This site asks a binder to cover exposed aromatic and aliphatic side chains while also satisfying the charges and backbone groups that lie among them. It belongs to a DUF4304 domain-containing protein from Bacillaceae, and the binder is a helical miniprotein of 82 residues.

Target sequence: MTKEELVKFLDGLFKTNSFIKKGRKWTMTNDELIKIIILSRSRFGNYYYLDYGITIKNIELDGLVMHIYHSLGSLNGSDFTRMMNLLNLDTSITDKDRKEELENLIQNEIFTFFSAINNENDLLSNLKNRENLNDVPLCVKKYYQIK

Starting binder sequence: MTDKEIEKLYEKLSQFSALRNILQAKGADNSDDLEELIEIVKEAAKIYAKSIKENGDEKEYKKLEKVLKENADDEFVKEVLQ

Folding the sequences together gives this model.
Amino acid sequence: MTKEELVKFLDGLFKTNSFIKKGRKWTMTNDELIKIIILSRSRFGNYYYLDYGITIKNIELDGLVMHIYHSLGSLNGSDFTRMMNLLNLDTSITDKDRKEELENLIQNEIFTFFSAINNENDLLSNLKNRENLNDVPLCVKKYYQIK
Amino acid sequence: MTDKEIEKLYEKLSQFSALRNILQAKGADNSDDLEELIEIVKEAAKIYAKSIKENGDEKEYKKLEKVLKENADDEFVKEVLQ
């Protein structure tokens, strides 16, 4: 699979789910939040990261890409290695298997995360349900008055 | 630090979502120069280490410390964890 074929596959999947492509990003925006998906190429080879998260429109980014930031494979345990193999275009994985497994990971993690969060109160509930807030920036903690 | 060493460190540090947020904001994947990348990674790790220390997150700090000690030299670790 080429980079162009990977981008076309992802674009089709994200557009079906109401995201709009802007450069290397896909976004879905409402009055309070911006949902963002980013495909990034590693400088070390022909492999990619698929990152996603949320920006709160009412506060500044403070030197961040977005306020809540996740990498595909980070929410549901140790799927990061599996994601890395699927997004390494030099692997012998067939195009069919790569697409099917990537779609499954994206549905189960990215779209599940985004479907539960549509406003600031939903995001606050997500944060309060977390085991810890280690990956939550200080600006977000201040905004919600949480620790 | 060699290309292979920084690649491994960068990959291990990428498991920390908040640190990866800072790395990407600094353009780590767009760096053309090994020394520039090393400085970006060091600076991002310093920012993250300071943040989790200020939050009193001892467990996350120990996790970051372990990753650094396993994948970087003592001077790098000392600079990041001041």

All structures and binding effects here are computed estimates that await experimental confirmation. Each candidate makes one replacement in the running best, initially the starting binder, and only predicted improvements carry forward.

## Candidate 1: D29E

Problem: The binder's loop residue Asp29 grazes target Ser40, Arg41, Ser42, Arg43 and Tyr49. Is D29E worth synthesizing for tighter binding?

Solution: Probably not; predicted binding is unchanged. Glutamate keeps the charge and brushes most of the same residues, so its extra length seems to add nothing.

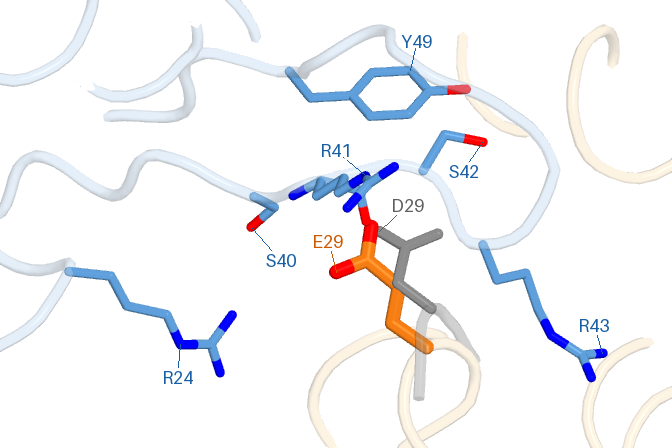
D29E near target Ser42, Arg43 and Tyr49, with the old side chain gray, the new one orange and target residues blue. Throughout, dashed lines are the polar contacts of just the one model drawn; the text goes by what most predictions agree on, which may be fewer bonds.

## Candidate 2: N21S

Problem: Asn21, in binder helix 2, rests against target Leu64 and Tyr69 and hydrogen-bonds to the backbone of Val65 and Met66. Is N21S likely to harm binding?

Solution: Yes, the predicted harm is large. No reliable bound structure emerges, but serine is plausibly too short to replace the amide's hydrogen bonds.

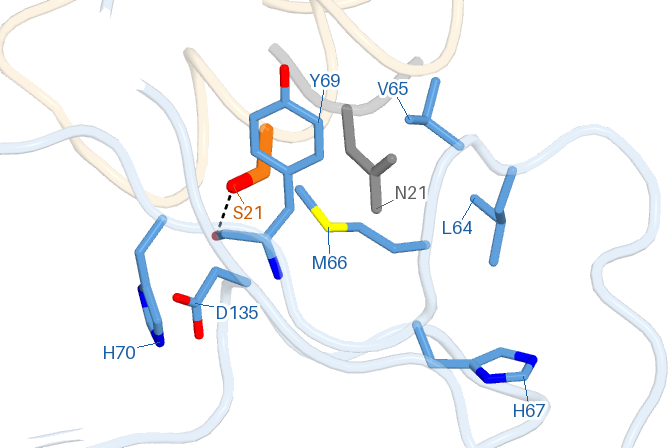
N21S with target Leu64, Val65, Met66 and Tyr69.

## Candidate 3: Q24N

Problem: Gln24, in binder helix 2, lightly contacts target Ser40, Asp51, Val65 and Tyr69. How should Q24N rank against the running best?

Solution: Level with it in predicted binding. Asn24 hydrogen-bonds to target Tyr69, but packing is lost between binder Ile6 and target Phe44, and between binder Arg20 and target Asp51. These changes may cancel.

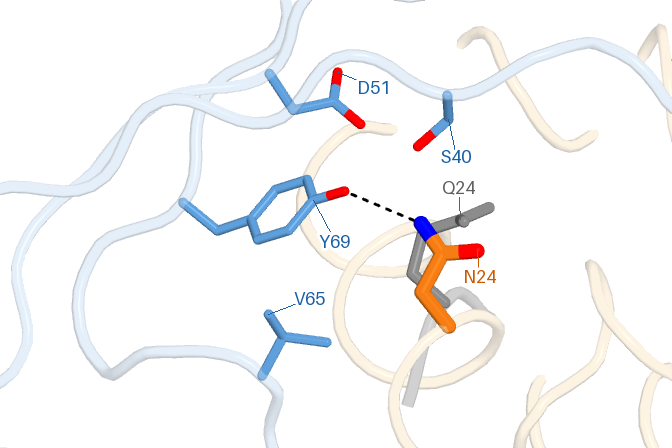
Q24N with target Ser40, Asp51, Val65 and Tyr69.

## Candidate 4: D33H

Problem: Asp33, in a binder loop, only just reaches target Arg43. Does D33H bind worse than the running best?

Solution: No, they are predicted to be comparable. Histidine also skims Arg43, suggesting that the negative charge here contributes little.

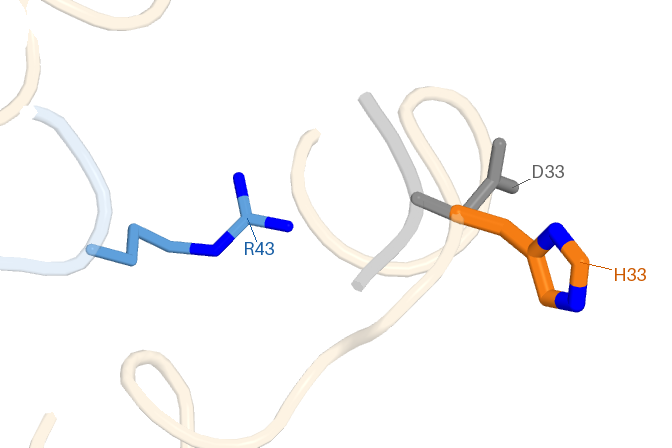
D33H beside target Arg43.

## Candidate 5: I22V

Problem: Ile22, in binder helix 2, makes glancing contact with target Leu64. Is I22V worth making for tighter binding?

Solution: Probably not; computed binding stays about the same. Valine keeps that marginal contact, so the missing carbon apparently matters little.

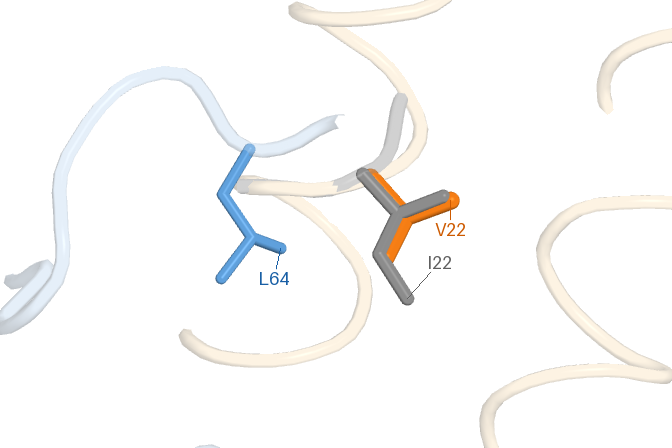
I22V beside target Leu64.

## Candidate 6: L37F

Problem: Leu37, in binder helix 3, lies against target Arg43 and Phe44. Is L37F likely to be harmful?

Solution: Yes, binding is predicted to weaken. The variant cannot be placed confidently on the target; the rigid ring may be too bulky for the space leucine fills.

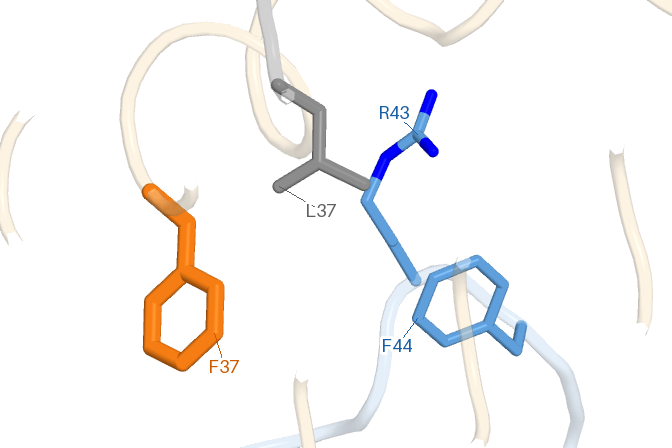
L37F laid onto the earlier design's pose, with target Arg43 and Phe44.

## Candidate 7: I6L

Problem: Ile6, in binder helix 1, sits against target Phe44. Where should I6L rank relative to the running best?

Solution: Above it in predicted binding, so I6L carries forward. Leucine still meets Phe44, while target Arg43 gains a salt bridge to binder Asp3 and a hydrogen bond to the backbone of binder Asp32. Moving the side chain's branch outward suits a helix and may help the binder settle against this target loop.

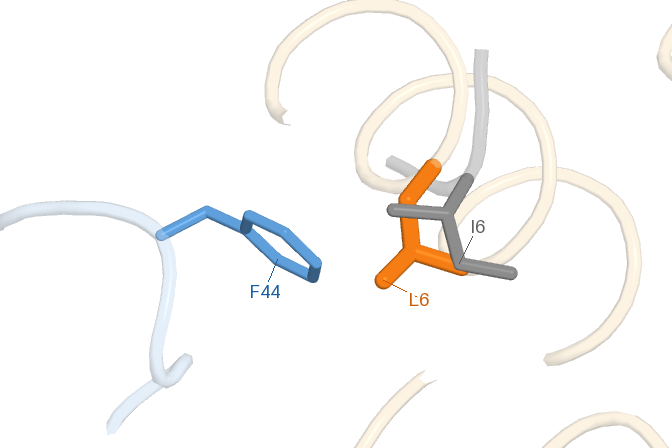
I6L beside target Phe44.

## Candidate 8: N21R

Problem: In the running best, binder Asn21 hydrogen-bonds to the target backbone at Val65 and Met66 and leans on Tyr69. Is N21R a worse binder?

Solution: Yes, it is predicted to be far worse, with no trustworthy pose. Arginine can donate hydrogen bonds, but is probably too long to make them where asparagine does.

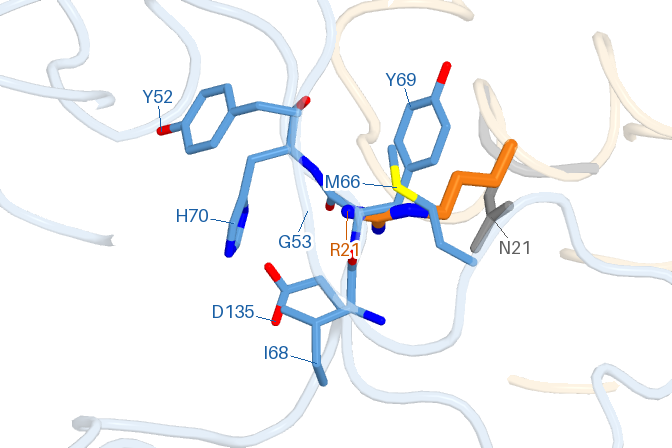
N21R laid onto the earlier design's pose, with target Met66, Tyr69 and Asp135.

## Candidate 9: S17Y

Problem: Ser17, in binder helix 2, hydrogen-bonds to target Ser74. Is S17Y worth synthesizing to tighten binding?

Solution: No, it is expected to bind far worse. Its placement is uncertain, but although tyrosine keeps a hydroxyl, its ring likely crowds the target surface.

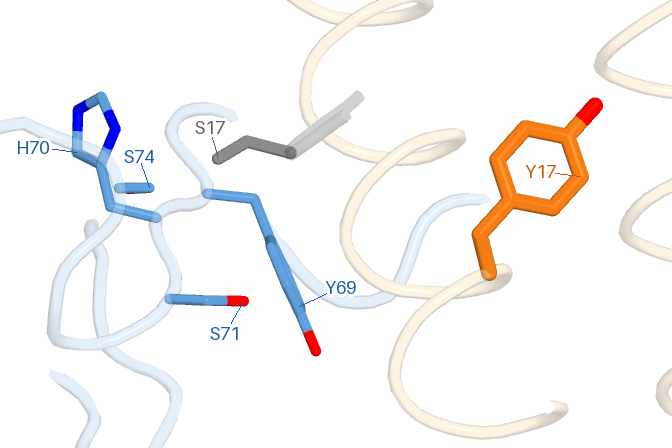
S17Y laid onto the earlier design's pose, with target Tyr69, His70, Ser71 and Ser74.

## Candidate 10: S17F

Problem: S17F exchanges the same binder serine, the partner of target Ser74, for a nonpolar ring. Is it likely to harm binding?

Solution: Yes, the predicted loss is large, and no dependable complex results. Rings fare badly with or without a hydroxyl, which points to size as the cause.

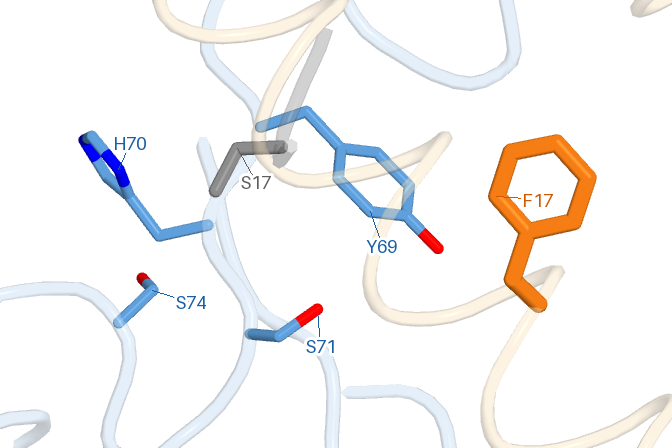
S17F laid onto the earlier design's pose, with target Tyr69, His70, Ser71 and Ser74.

## Candidate 11: L6R

Problem: Leu6, in binder helix 1, contacts the ring of target Phe44. How should L6R rank against the running best?

Solution: Far below it in predicted binding, without a reliable bound arrangement. A charged side chain is presumably a poor substitute where leucine and isoleucine both offer compact nonpolar packing.

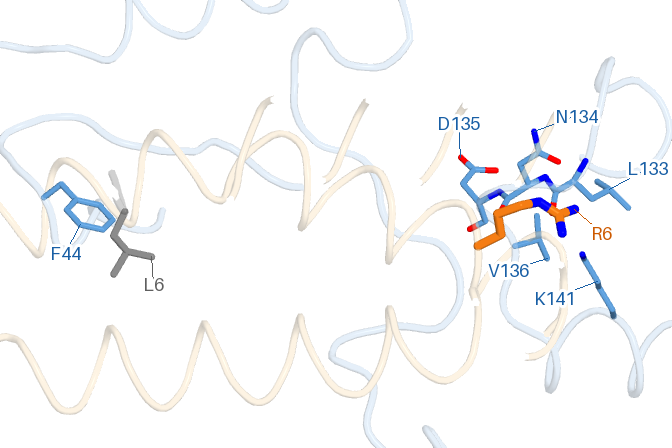
L6R laid onto the earlier design's pose, with target Phe44, Asn134 and Asp135.

## Candidate 12: N21M

Problem: Binder Asn21 lies against target Tyr69 and pairs its amide with the backbone of Val65 and Met66. Does N21M bind worse than the running best?

Solution: Yes, far worse by prediction, and its contacts cannot be read with confidence. Methionine offers packing but no amide. Since shorter, charged and nonpolar replacements all lose heavily, asparagine's particular hydrogen-bond geometry seems to matter.

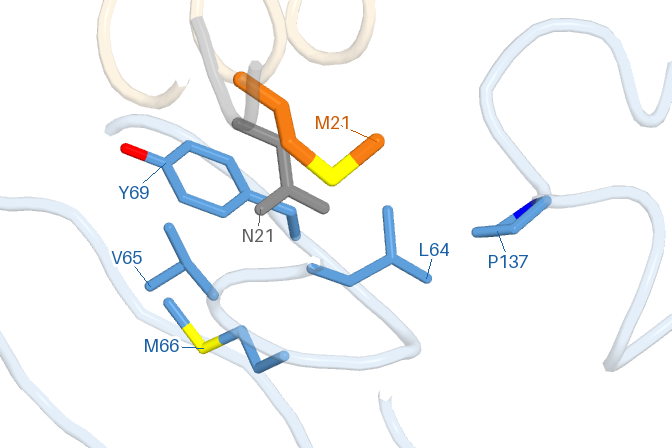
N21M with target Leu64, Val65, Met66 and Tyr69.

## Candidate 13: S31V

Problem: Ser31, in a binder loop, hydrogen-bonds through its backbone to target Arg43. Is S31V worth making if the goal is tighter binding?

Solution: Yes, the predicted gain is large, and S31V joins I6L in the running best. Val31 keeps the backbone bond, while binder Asp29 now presses against target Ser42 and hydrogen-bonds to the backbone of Arg43. Binder Tyr10 and Ser14 lose packing with target Tyr49, as does binder Glu11 with target Met84. The benefit looks indirect: branched valine may restrict the loop to a shape that suits the target.

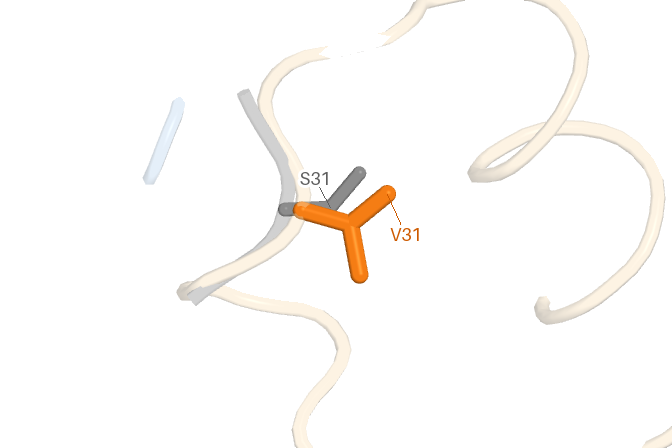
S31V, with no target residue close enough to be drawn.

## Candidate 14: N55Q

Problem: Asn55, in binder helix 3, brushes target Leu138 and Lys141. Is N55Q likely to be harmful?

Solution: No, it is predicted to be neutral, and Asn55 stays. The longer glutamine hydrogen-bonds to Lys141, but such a peripheral bond may be little better than one to water.

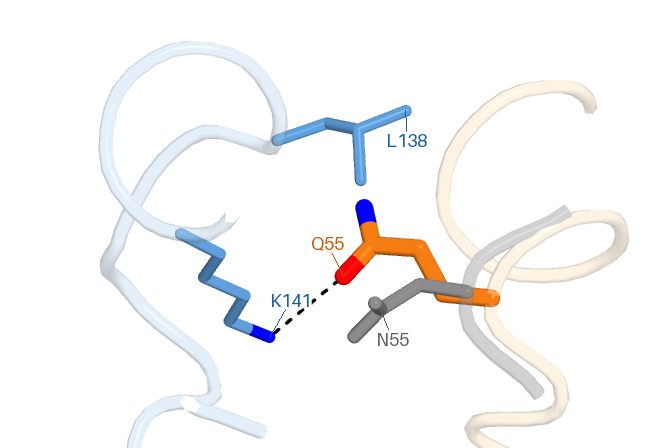
N55Q with target Leu138 and Lys141.

## Candidate 15: E11I

Problem: Glu11, in binder helix 1, hydrogen-bonds to target Tyr47. Where does E11I rank against the running best?

Solution: Above it in computed binding, so E11I is kept too. Isoleucine gives up the hydrogen bond and nestles against Met84 in a target helix. Covering that nonpolar side chain probably repays more than the polar contact does.

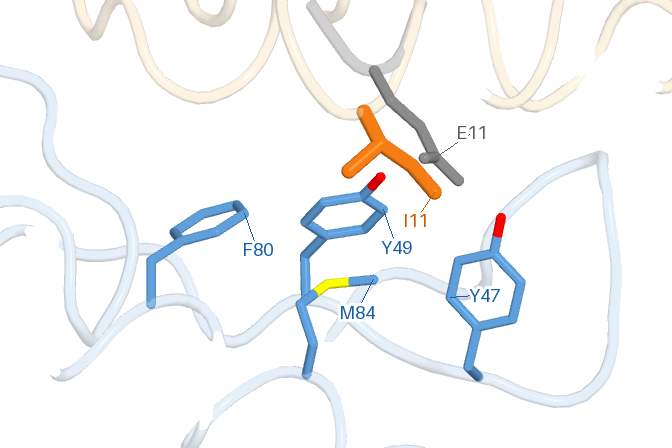
E11I with target Tyr47, Tyr49, Phe80 and Met84.

## Candidate 16: D29Y

Problem: Binder loop residue Asp29 now rests on target Ser42 and Arg43 and hydrogen-bonds to the latter's backbone. Is D29Y worse at binding than the running best?

Solution: Yes, it is predicted to be worse, so Asp29 stays. Tyrosine instead packs against and hydrogen-bonds to target Arg24, while binder Ser17 loses a bond to the target's Tyr69 backbone, gained alongside E11I. The new contacts apparently fail to repay those surrendered.

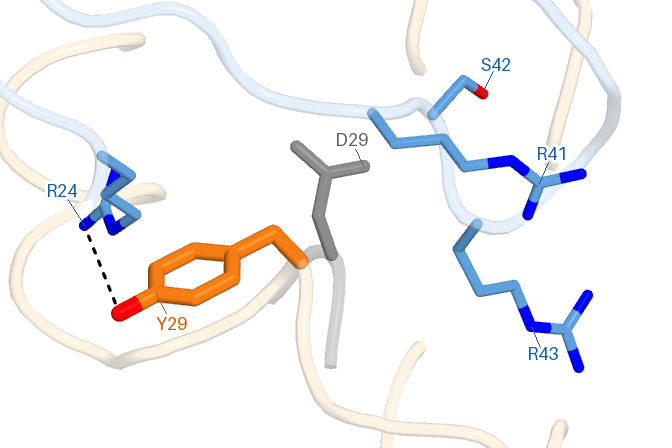
D29Y with target Arg24, Arg41, Ser42 and Arg43.

## The resulting design

The best design in this series is I6L/E11I/S31V, predicted to bind far better than the start, with a confidently modelled interface.

Final sequence: MTDKELEKLYIKLSQFSALRNILQAKGADNVDDLEELIEIVKEAAKIYAKSIKENGDEKEYKKLEKVLKENADDEFVKEVLQ

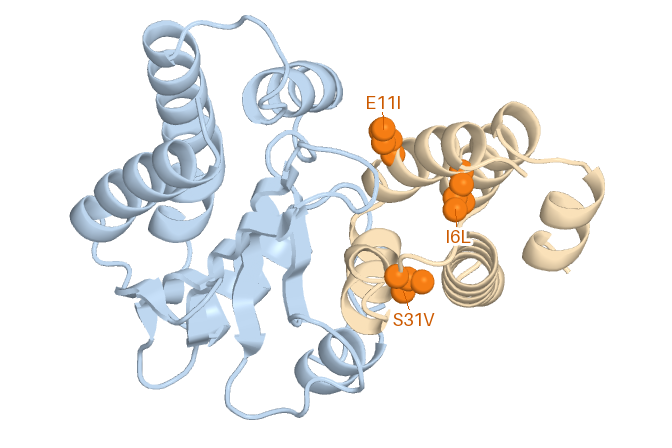
The whole final complex, with the target pale blue, the binder pale orange and the I6L/E11I/S31V side chains as orange spheres.

## What this target wants

The predictions favor moderately sized nonpolar side chains against the target's hydrophobic patches: binder Leu6 and Leu37 join Tyr10 around target Phe44, and binder Ile11 covers target Met84.

In binder helix 2, they favor precisely sized polar groups: Asn21 for the target backbone at Val65 and Met66, and a small Ser17 beside target Tyr69. Binder Arg20 forms a modelled salt bridge with target Asp51, though no candidate tests it.

Around target Arg43, they favor a binder loop with valine at 31 and aspartate at 29, where the hydrogen bonds involve backbone groups. The replacements tried at the lightly engaged binder positions 22, 24, 33 and 55 make little predicted difference. The choices to avoid, by these predictions, are arginine at 6, aromatic rings at 17, serine, arginine or methionine at 21, tyrosine at 29 and phenylalanine at 37.